# Substitutions in a minibinder against ureidoglycolate hydrolase

The starting design is a 90-residue minibinder modeled against ureidoglycolate hydrolase from a Chloroflexota bacterium. It rests mainly on its fourth helix, which covers target L8, I10, A79, L98, L116 and L145 and forms a salt bridge with target D100. All structures here are computed, so every effect on binding is a prediction.

Target sequence: MTPGSLPLEIITPEAFAPFGTVIDWGPELEASGRPFHILMRSEAPTGWRLAVLQVTSRVVERVEQHPDTEELFAPVRGASVILVAAPGEQPQGMRAFLLDRPVSVGRGVWHGNLALAKEATILIAENLEVAAERVDLDAPITAALG

Starting binder: GIAEAEKDLNEKLAAAKTNKEKAIVVRDVAAKGFGAYPAIKKYYKILEAQYKKKPSPSLKKLVTNTEIVLKIMIANKDPEDLGLGPIPVN

In silico complex, binder last:
């Protein structure tokens, strides 16, 4: 049974922890007293790439995962949603987060994007070499206020 | 303007009977434009205080939904209207 309309959640480190890392300033980093923290890195001796993703659809029809690499999704403009599920848990485990701050999506985590604006722009950072598994959903997923 | 949006929000909230209806009011008032942001932010602070005093699942949804609406309004604001403060001059 594929979920159709998921309730929007707010990104917090606790809520997002099964899916990845929140790349943002917060109380834990503040308490350290240091102004610089590495929150995402690749140990592979490969290149990296930056890209932009333009999202114009209010639904997600396809999700993907990258078994070997993380992927940064950073909001640039326009409201958007990131759908995520832990490895092996799409579609029934999909959750919808308002993408209001950058996140790094972990290895094997299913993800997809939809817009809550006419269009939304997302900055992507990841390894230059990226393997992907893509799955078409039996039913499109959208997000709504709960 | 801002005063008109606050009046609109308050009138519609007064007519709403359930927290779900209030969430719909917030969504609909926000859709009229960013001018509603100060009024909805003020309402959000009232809701936070109410939830702290008497938590409930339905009130938690309204608080969360109102917060999400505010974040969407910011994300969809014209970048030229971000309201940057003055740059220091040496």

Each design applies binder substitutions to the running best, initially the starting design.

## N76→V

Q: Binder N76, in helix 4, hydrogen-bonds to the backbone of target A79. Following N76→V, how does binding compare with the running best?

A: It is predicted to be better, and this becomes the running best. Valine packs against target G78, A79 and A117. Binder A75 loses a backbone hydrogen bond to target G78, while binder D81 gains one to target K118. Nonpolar packing may outweigh the lost asparagine bond here.

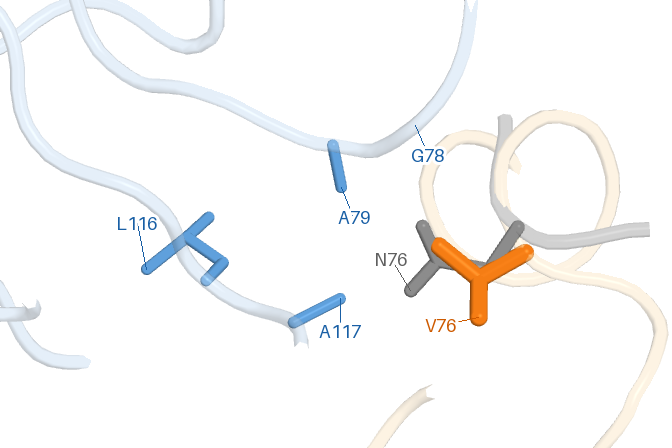
N76→V beside target G78, A79, L116 and A117, with the old side chain gray, the new one orange and target residues blue. Only one of the repeated predictions is pictured each time, with dashes for its possible hydrogen bonds; the text follows the consensus of the predictions, so the two can differ.

## P88→A

Q: Binder P88, in the tail loop, lies against target A144 and forms a backbone hydrogen bond with target L145. Should P88→A be considered a gain-of-binding variant?

A: No, the predicted effect is neutral, so proline stays. Alanine gives up the A144 contact but keeps the hydrogen bond, suggesting that the backbone matters more than the ring.

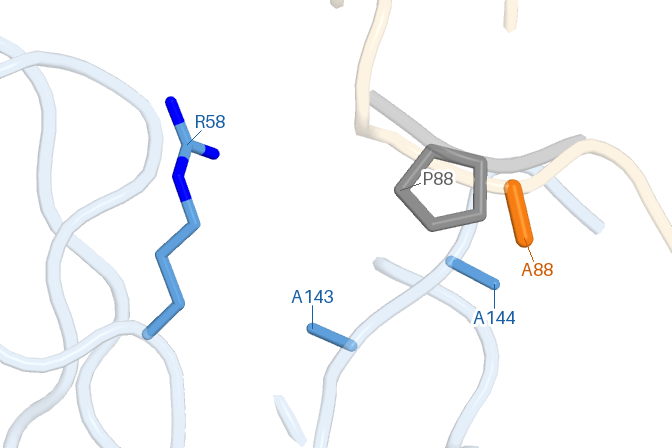
P88→A with target R58, A143 and A144.

## M73→Q, D81→P and I87→L

Q: Binder M73, in helix 4, has no lasting target contact. In the loop, D81 bonds to the backbone of target K118 and I87 packs against target L116. Do these substitutions raise, lower or preserve binding?

A: They lower predicted binding sharply and are dropped. Q73 and P81 make no stable contact, and L87 only grazes target P3. Proline lacks a backbone NH and may disturb the loop, but no substitution can be singled out.

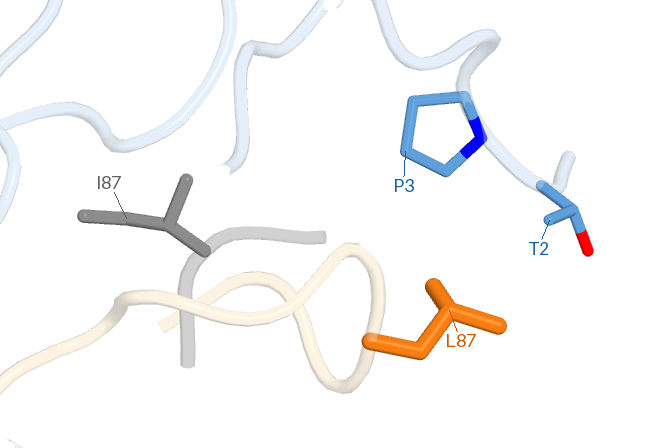
I87→L near target T2 and P3, with the old binder superposed on the new pose.

## D81→I, L82→P and L84→I

Q: In the binder loop, D81 bonds to target K118, L82 contacts target A117 and L84 contacts target R58. Is this variant affinity-enhancing, affinity-reducing or neutral?

A: It is predicted to be affinity-reducing and is set aside. I81 and I84 merely brush target A117 and L116, respectively, while P82 has no lasting contact. Binder V76 also loses its packing, so the altered loop may loosen the end of the helix.

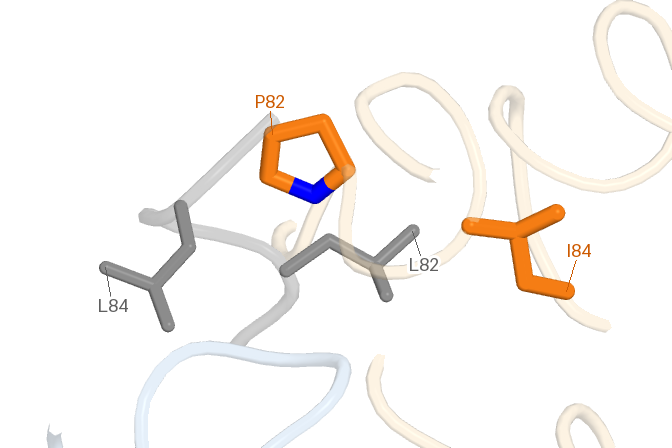
L84→I and L82→P, with the old binder superposed on the new pose and no target residue near enough to draw.

## K71→N, D81→N and I87→V

Q: Binder K71, in helix 4, touches target L98 and pairs with target D100, close to the like-charged R101. Loop residues D81 and I87 meet target K118 and L116. Would these substitutions compromise the binder's hold?

A: Yes, severely in the prediction, so they are discarded. N71 hydrogen-bonds to D100 but cannot form a salt bridge. N81 loses the backbone bond, while V87 still reaches L116. The missing charge pair is a plausible cause, though it is not tested alone.

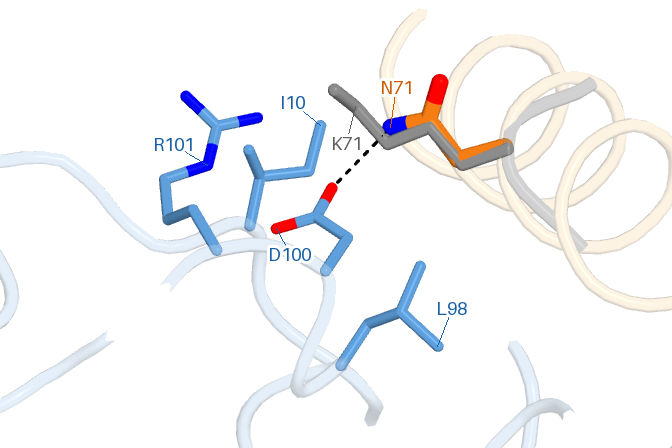
K71→N with target I10, L98, D100 and R101.

## I68→A

Q: Binder I68, in helix 4, nestles against target L8, I10 and L145. Does I68→A reduce affinity?

A: Yes, predicted affinity decreases, and isoleucine stays. Alanine only skims those residues and target L98, probably leaving this hydrophobic patch underfilled.

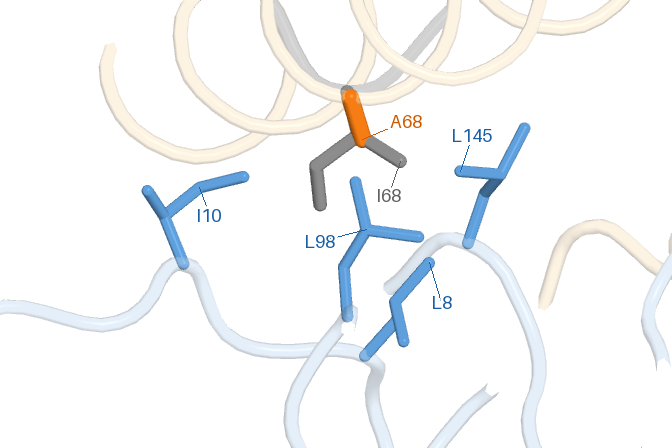
I68→A with target L8, I10, L98 and L145.

## R27→E, E67→D and L84→F

Q: Binder R27, in helix 2, grazes target L145. E67, in helix 4, lies on target I10, and loop residue L84 on target R58. How does this design compare with the running best?

A: It is predicted to bind far worse and is dropped. E27 contacts L145 and D67 keeps I10, but F84 leaves R58 and only brushes L145. Binder D81 and P88 lose their backbone bonds to the target. A displaced loop could explain the loss, whichever substitution causes it.

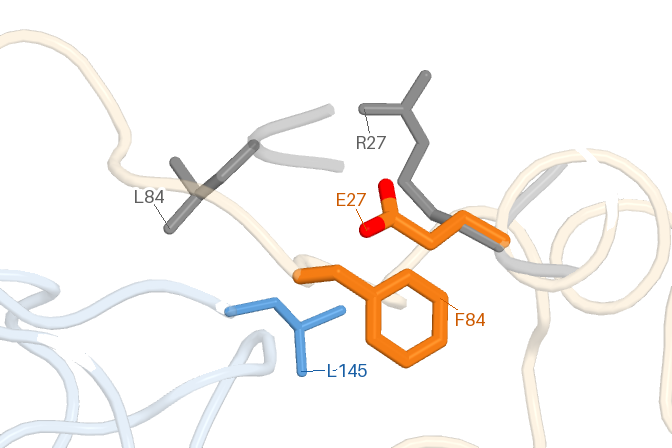
L84→F and R27→E near target L145, with the old binder superposed on the new pose.

## N65→Q, I68→F and L82→Y

Q: Binder N65, in helix 4, touches target L145 and hydrogen-bonds to the backbone of target G146. I68 covers target L8, I10 and L145, and loop residue L82 meets target A117. Is this a gain-of-binding variant?

A: No, it loses predicted binding heavily and is discarded. Q65 bonds to the L145 backbone instead, F68 extends to target E9 and L98, and Y82 makes no stable contact. This design alone cannot separate their effects.

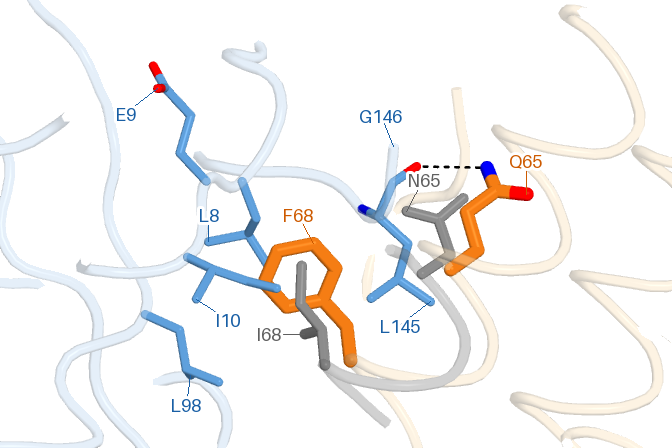
I68→F and N65→Q with target L8, E9, I10, L98, L145 and G146.

## I68→F

Q: Binder I68 sits on target L8, I10 and L145. Does I68→F by itself raise, lower or preserve binding?

A: It greatly lowers predicted binding, enough to account for the previous result, and isoleucine stays. The ring adds contacts with target E9 and L98, but binder K71 no longer packs against target D100. Phenylalanine is probably too bulky for the helix to seat well.

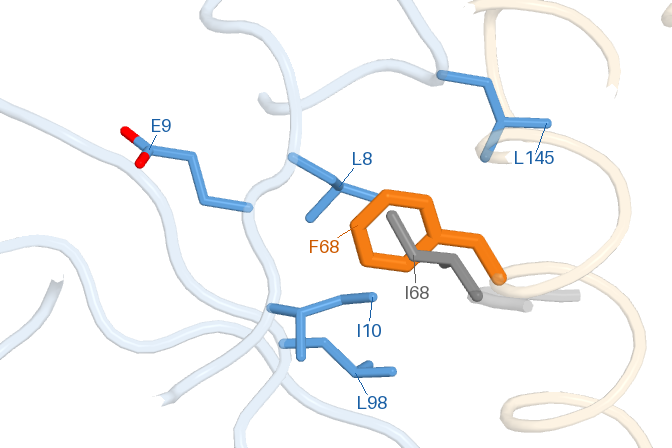
I68→F with target L8, E9, I10, L98 and L145.

## G85→P

Q: Binder loop residue G85 hydrogen-bonds through its backbone to target R58. Is G85→P affinity-enhancing, affinity-reducing or neutral?

A: The model classes it as affinity-reducing, so glycine stays. The pose shifts, and proline packs against target L8, L116, A144 and L145. Binder P86 takes over the L145 backbone bond from P88, D81 loses its bond, and I72 leaves target L98. The rigid ring seems to force a less favorable loop path.

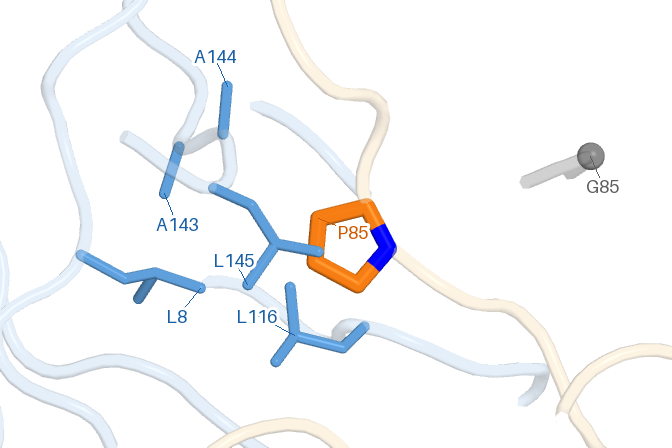
G85→P with target L8, L116, A143, A144 and L145, the old binder superposed on the new pose.

## Y44→L, P79→D and I87→L

Q: Binder Y44, in helix 3, and P79, in the loop, have no lasting target contacts, while I87 touches target L116. Would these substitutions compromise the hold?

A: Unlikely; the hold is predicted to tighten, making this the running best. L44 and D79 stay off the target. L87 packs against target L8, A144 and L145, and binder P86 gains target R58. A better-seated tail is plausible, but leucine cannot take sole credit, and it also appeared in an earlier design that fared much worse.

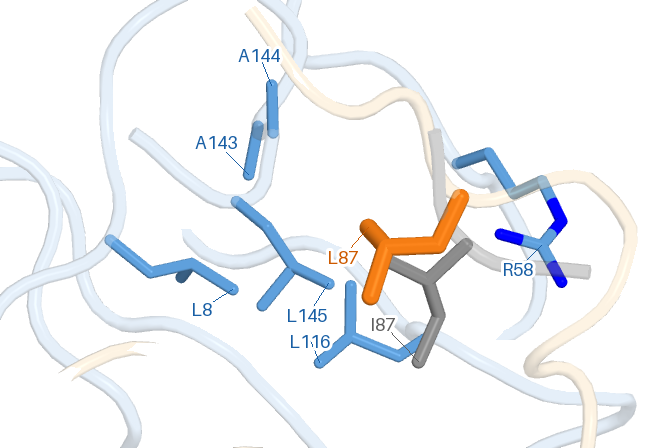
I87→L with target L8, R58, L116, A143, A144 and L145.

## V69→M

Q: Binder V69, in helix 4, rests on target L145. Does V69→M reduce affinity?

A: No, predicted affinity holds steady, and valine stays. Methionine keeps the L145 contact although a few contacts elsewhere lapse, suggesting room for a longer nonpolar side chain but no benefit from it.

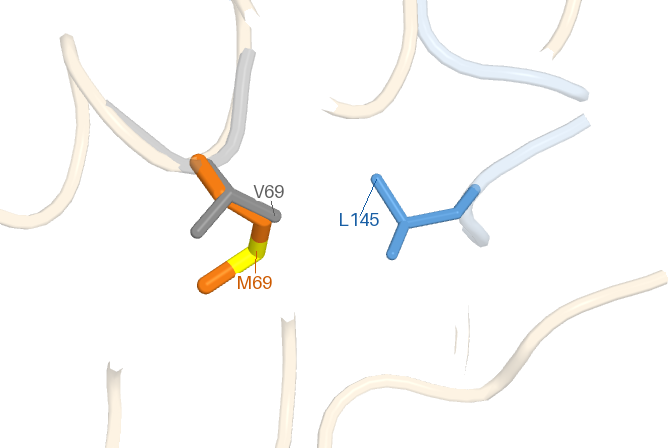
V69→M beside target L145.

## P88→A

Q: With L87 now beside it, binder P88 still touches target A144 and bonds to the backbone of target L145. Following P88→A, how does binding compare?

A: It is predicted to be comparable, and proline stays. The A144 contact goes and binder L87 leaves target L8, but the backbone bond survives, again suggesting the ring is dispensable.

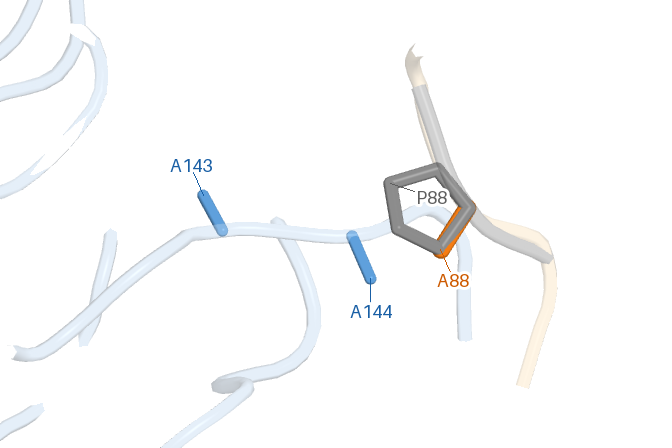
P88→A with target A143 and A144.

## R27→W, I68→S and G83→L

Q: Binder R27 contacts target L145, I68 covers target L8, I10 and L145, and the backbone of loop residue G83 bonds to target R58. Is this a gain-of-binding variant?

A: No, the predicted loss is large, and the design is dropped. W27 keeps L145, L83 bonds to the target K118 backbone instead, and S68 scarcely reaches I10 and L145. A small polar residue on the hydrophobic patch probably contributes, consistent with I68→A.

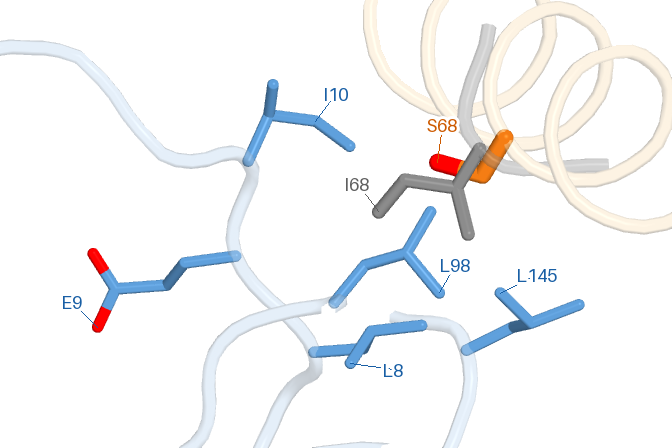
I68→S with target L8, E9, I10, L98 and L145.

## N65→T, I72→M and V76→A

Q: Along helix 4, binder N65 touches target L145 and bonds to G146, I72 contacts target L98 and L116, and V76 contacts target G78 and A79. Do these substitutions raise, lower or preserve binding?

A: They lower predicted binding and are set aside. T65 keeps L145 but loses the hydrogen bond, M72 adds target A79, and A76 has no stable contact. The losses at either end may outweigh the extra packing between them.

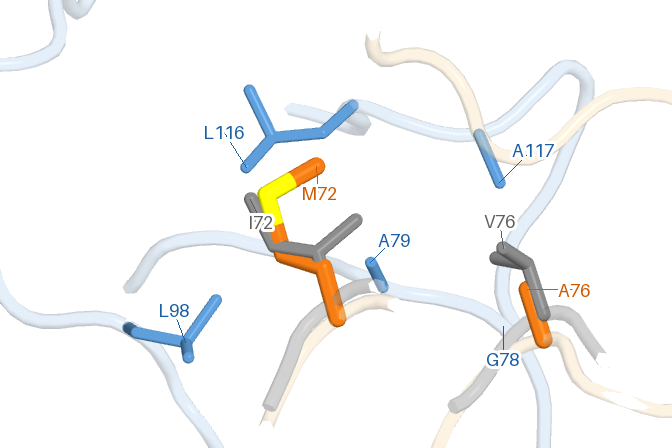
I72→M and V76→A with target G78, A79, L98, L116 and A117.

## N65→L

Q: Binder N65 lies against target L145 and bonds to the backbone of target G146. Is N65→L affinity-enhancing, affinity-reducing or neutral?

A: It is computed to be affinity-reducing, so asparagine stays. Leucine still touches L145 but has no polar group to offer, and binder L87 loses some packing. Glutamine and threonine also gave up the G146 bond, which suggests that asparagine's amide and length both matter.

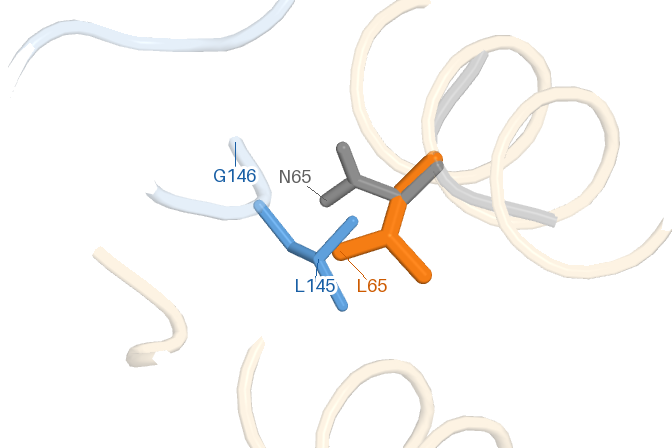
N65→L with target L145 and G146.

## V76→N

Q: Binder V76 packs against target G78 and A79. Would V76→N, restoring the original residue, compromise the hold?

A: Unlikely; the modeled hold tightens, and this becomes the running best. Asparagine now hydrogen-bonds to the backbones of both target A79 and L116, and binder I72 regains A79. Valine had lost its target A117 contact when Y44→L, P79→D and I87→L arrived, so the preference here appears to depend on the surrounding sequence.

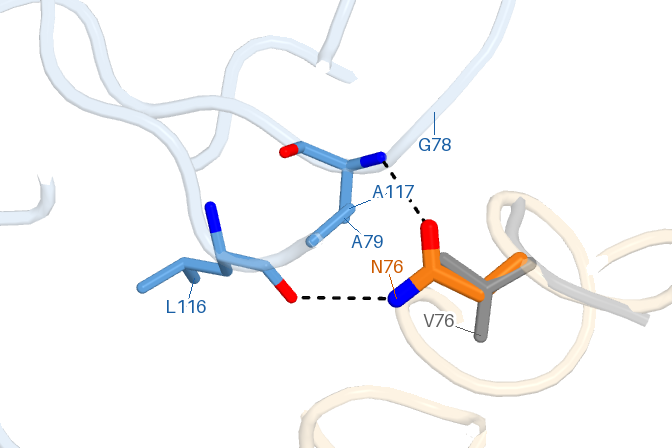
V76→N with target G78, A79, L116 and A117.

## What this target wants from a binder

The best design overall differs from the start by Y44→L, P79→D and I87→L. It is predicted to bind far better, with a confidently modeled interface.

Final binder: GIAEAEKDLNEKLAAAKTNKEKAIVVRDVAAKGFGAYPAIKKYLKILEAQYKKKPSPSLKKLVTNTEIVLKIMIANKDDEDLGLGPLPVN

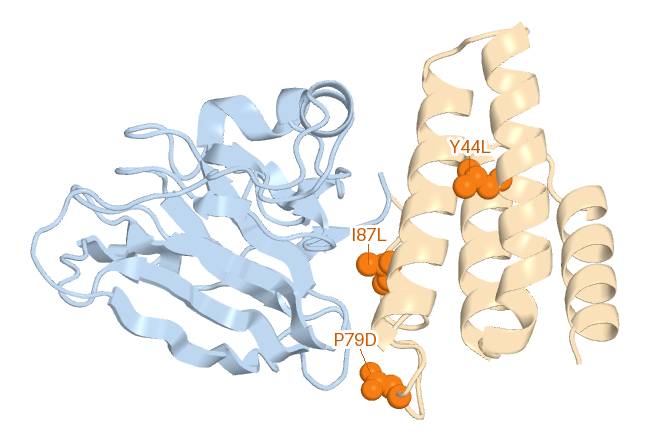
The whole final complex, with the target pale blue, the binder pale orange and side chains that differ from the start as orange spheres.

The predictions favor a medium-sized aliphatic residue at binder position 68, where isoleucine fits target L8, I10 and L145. Binder I72 extends this nonpolar face over target A79, L98 and L116, and position 69 accepts valine or methionine against L145.

Around that core, the predictions favor well-placed polar groups: binder N65 for the target G146 backbone and, with the final loop, N76 for the target A79 and L116 backbones. Binder K71 pairs with target D100, though its value is never isolated.

The favored tail bonds through binder G83 to target R58, lays L87 and V89 against target L145, and forms backbone bonds to L145 from positions 88 and 90. Position 88 tolerates proline or alanine.

The predictions argue against small or aromatic residues at binder position 68, leucine at 65 and proline at 85. Every combination that alters binder positions 81 to 84 also fares worse, and extra contacts that unsettle the helix or loop bring no predicted gain.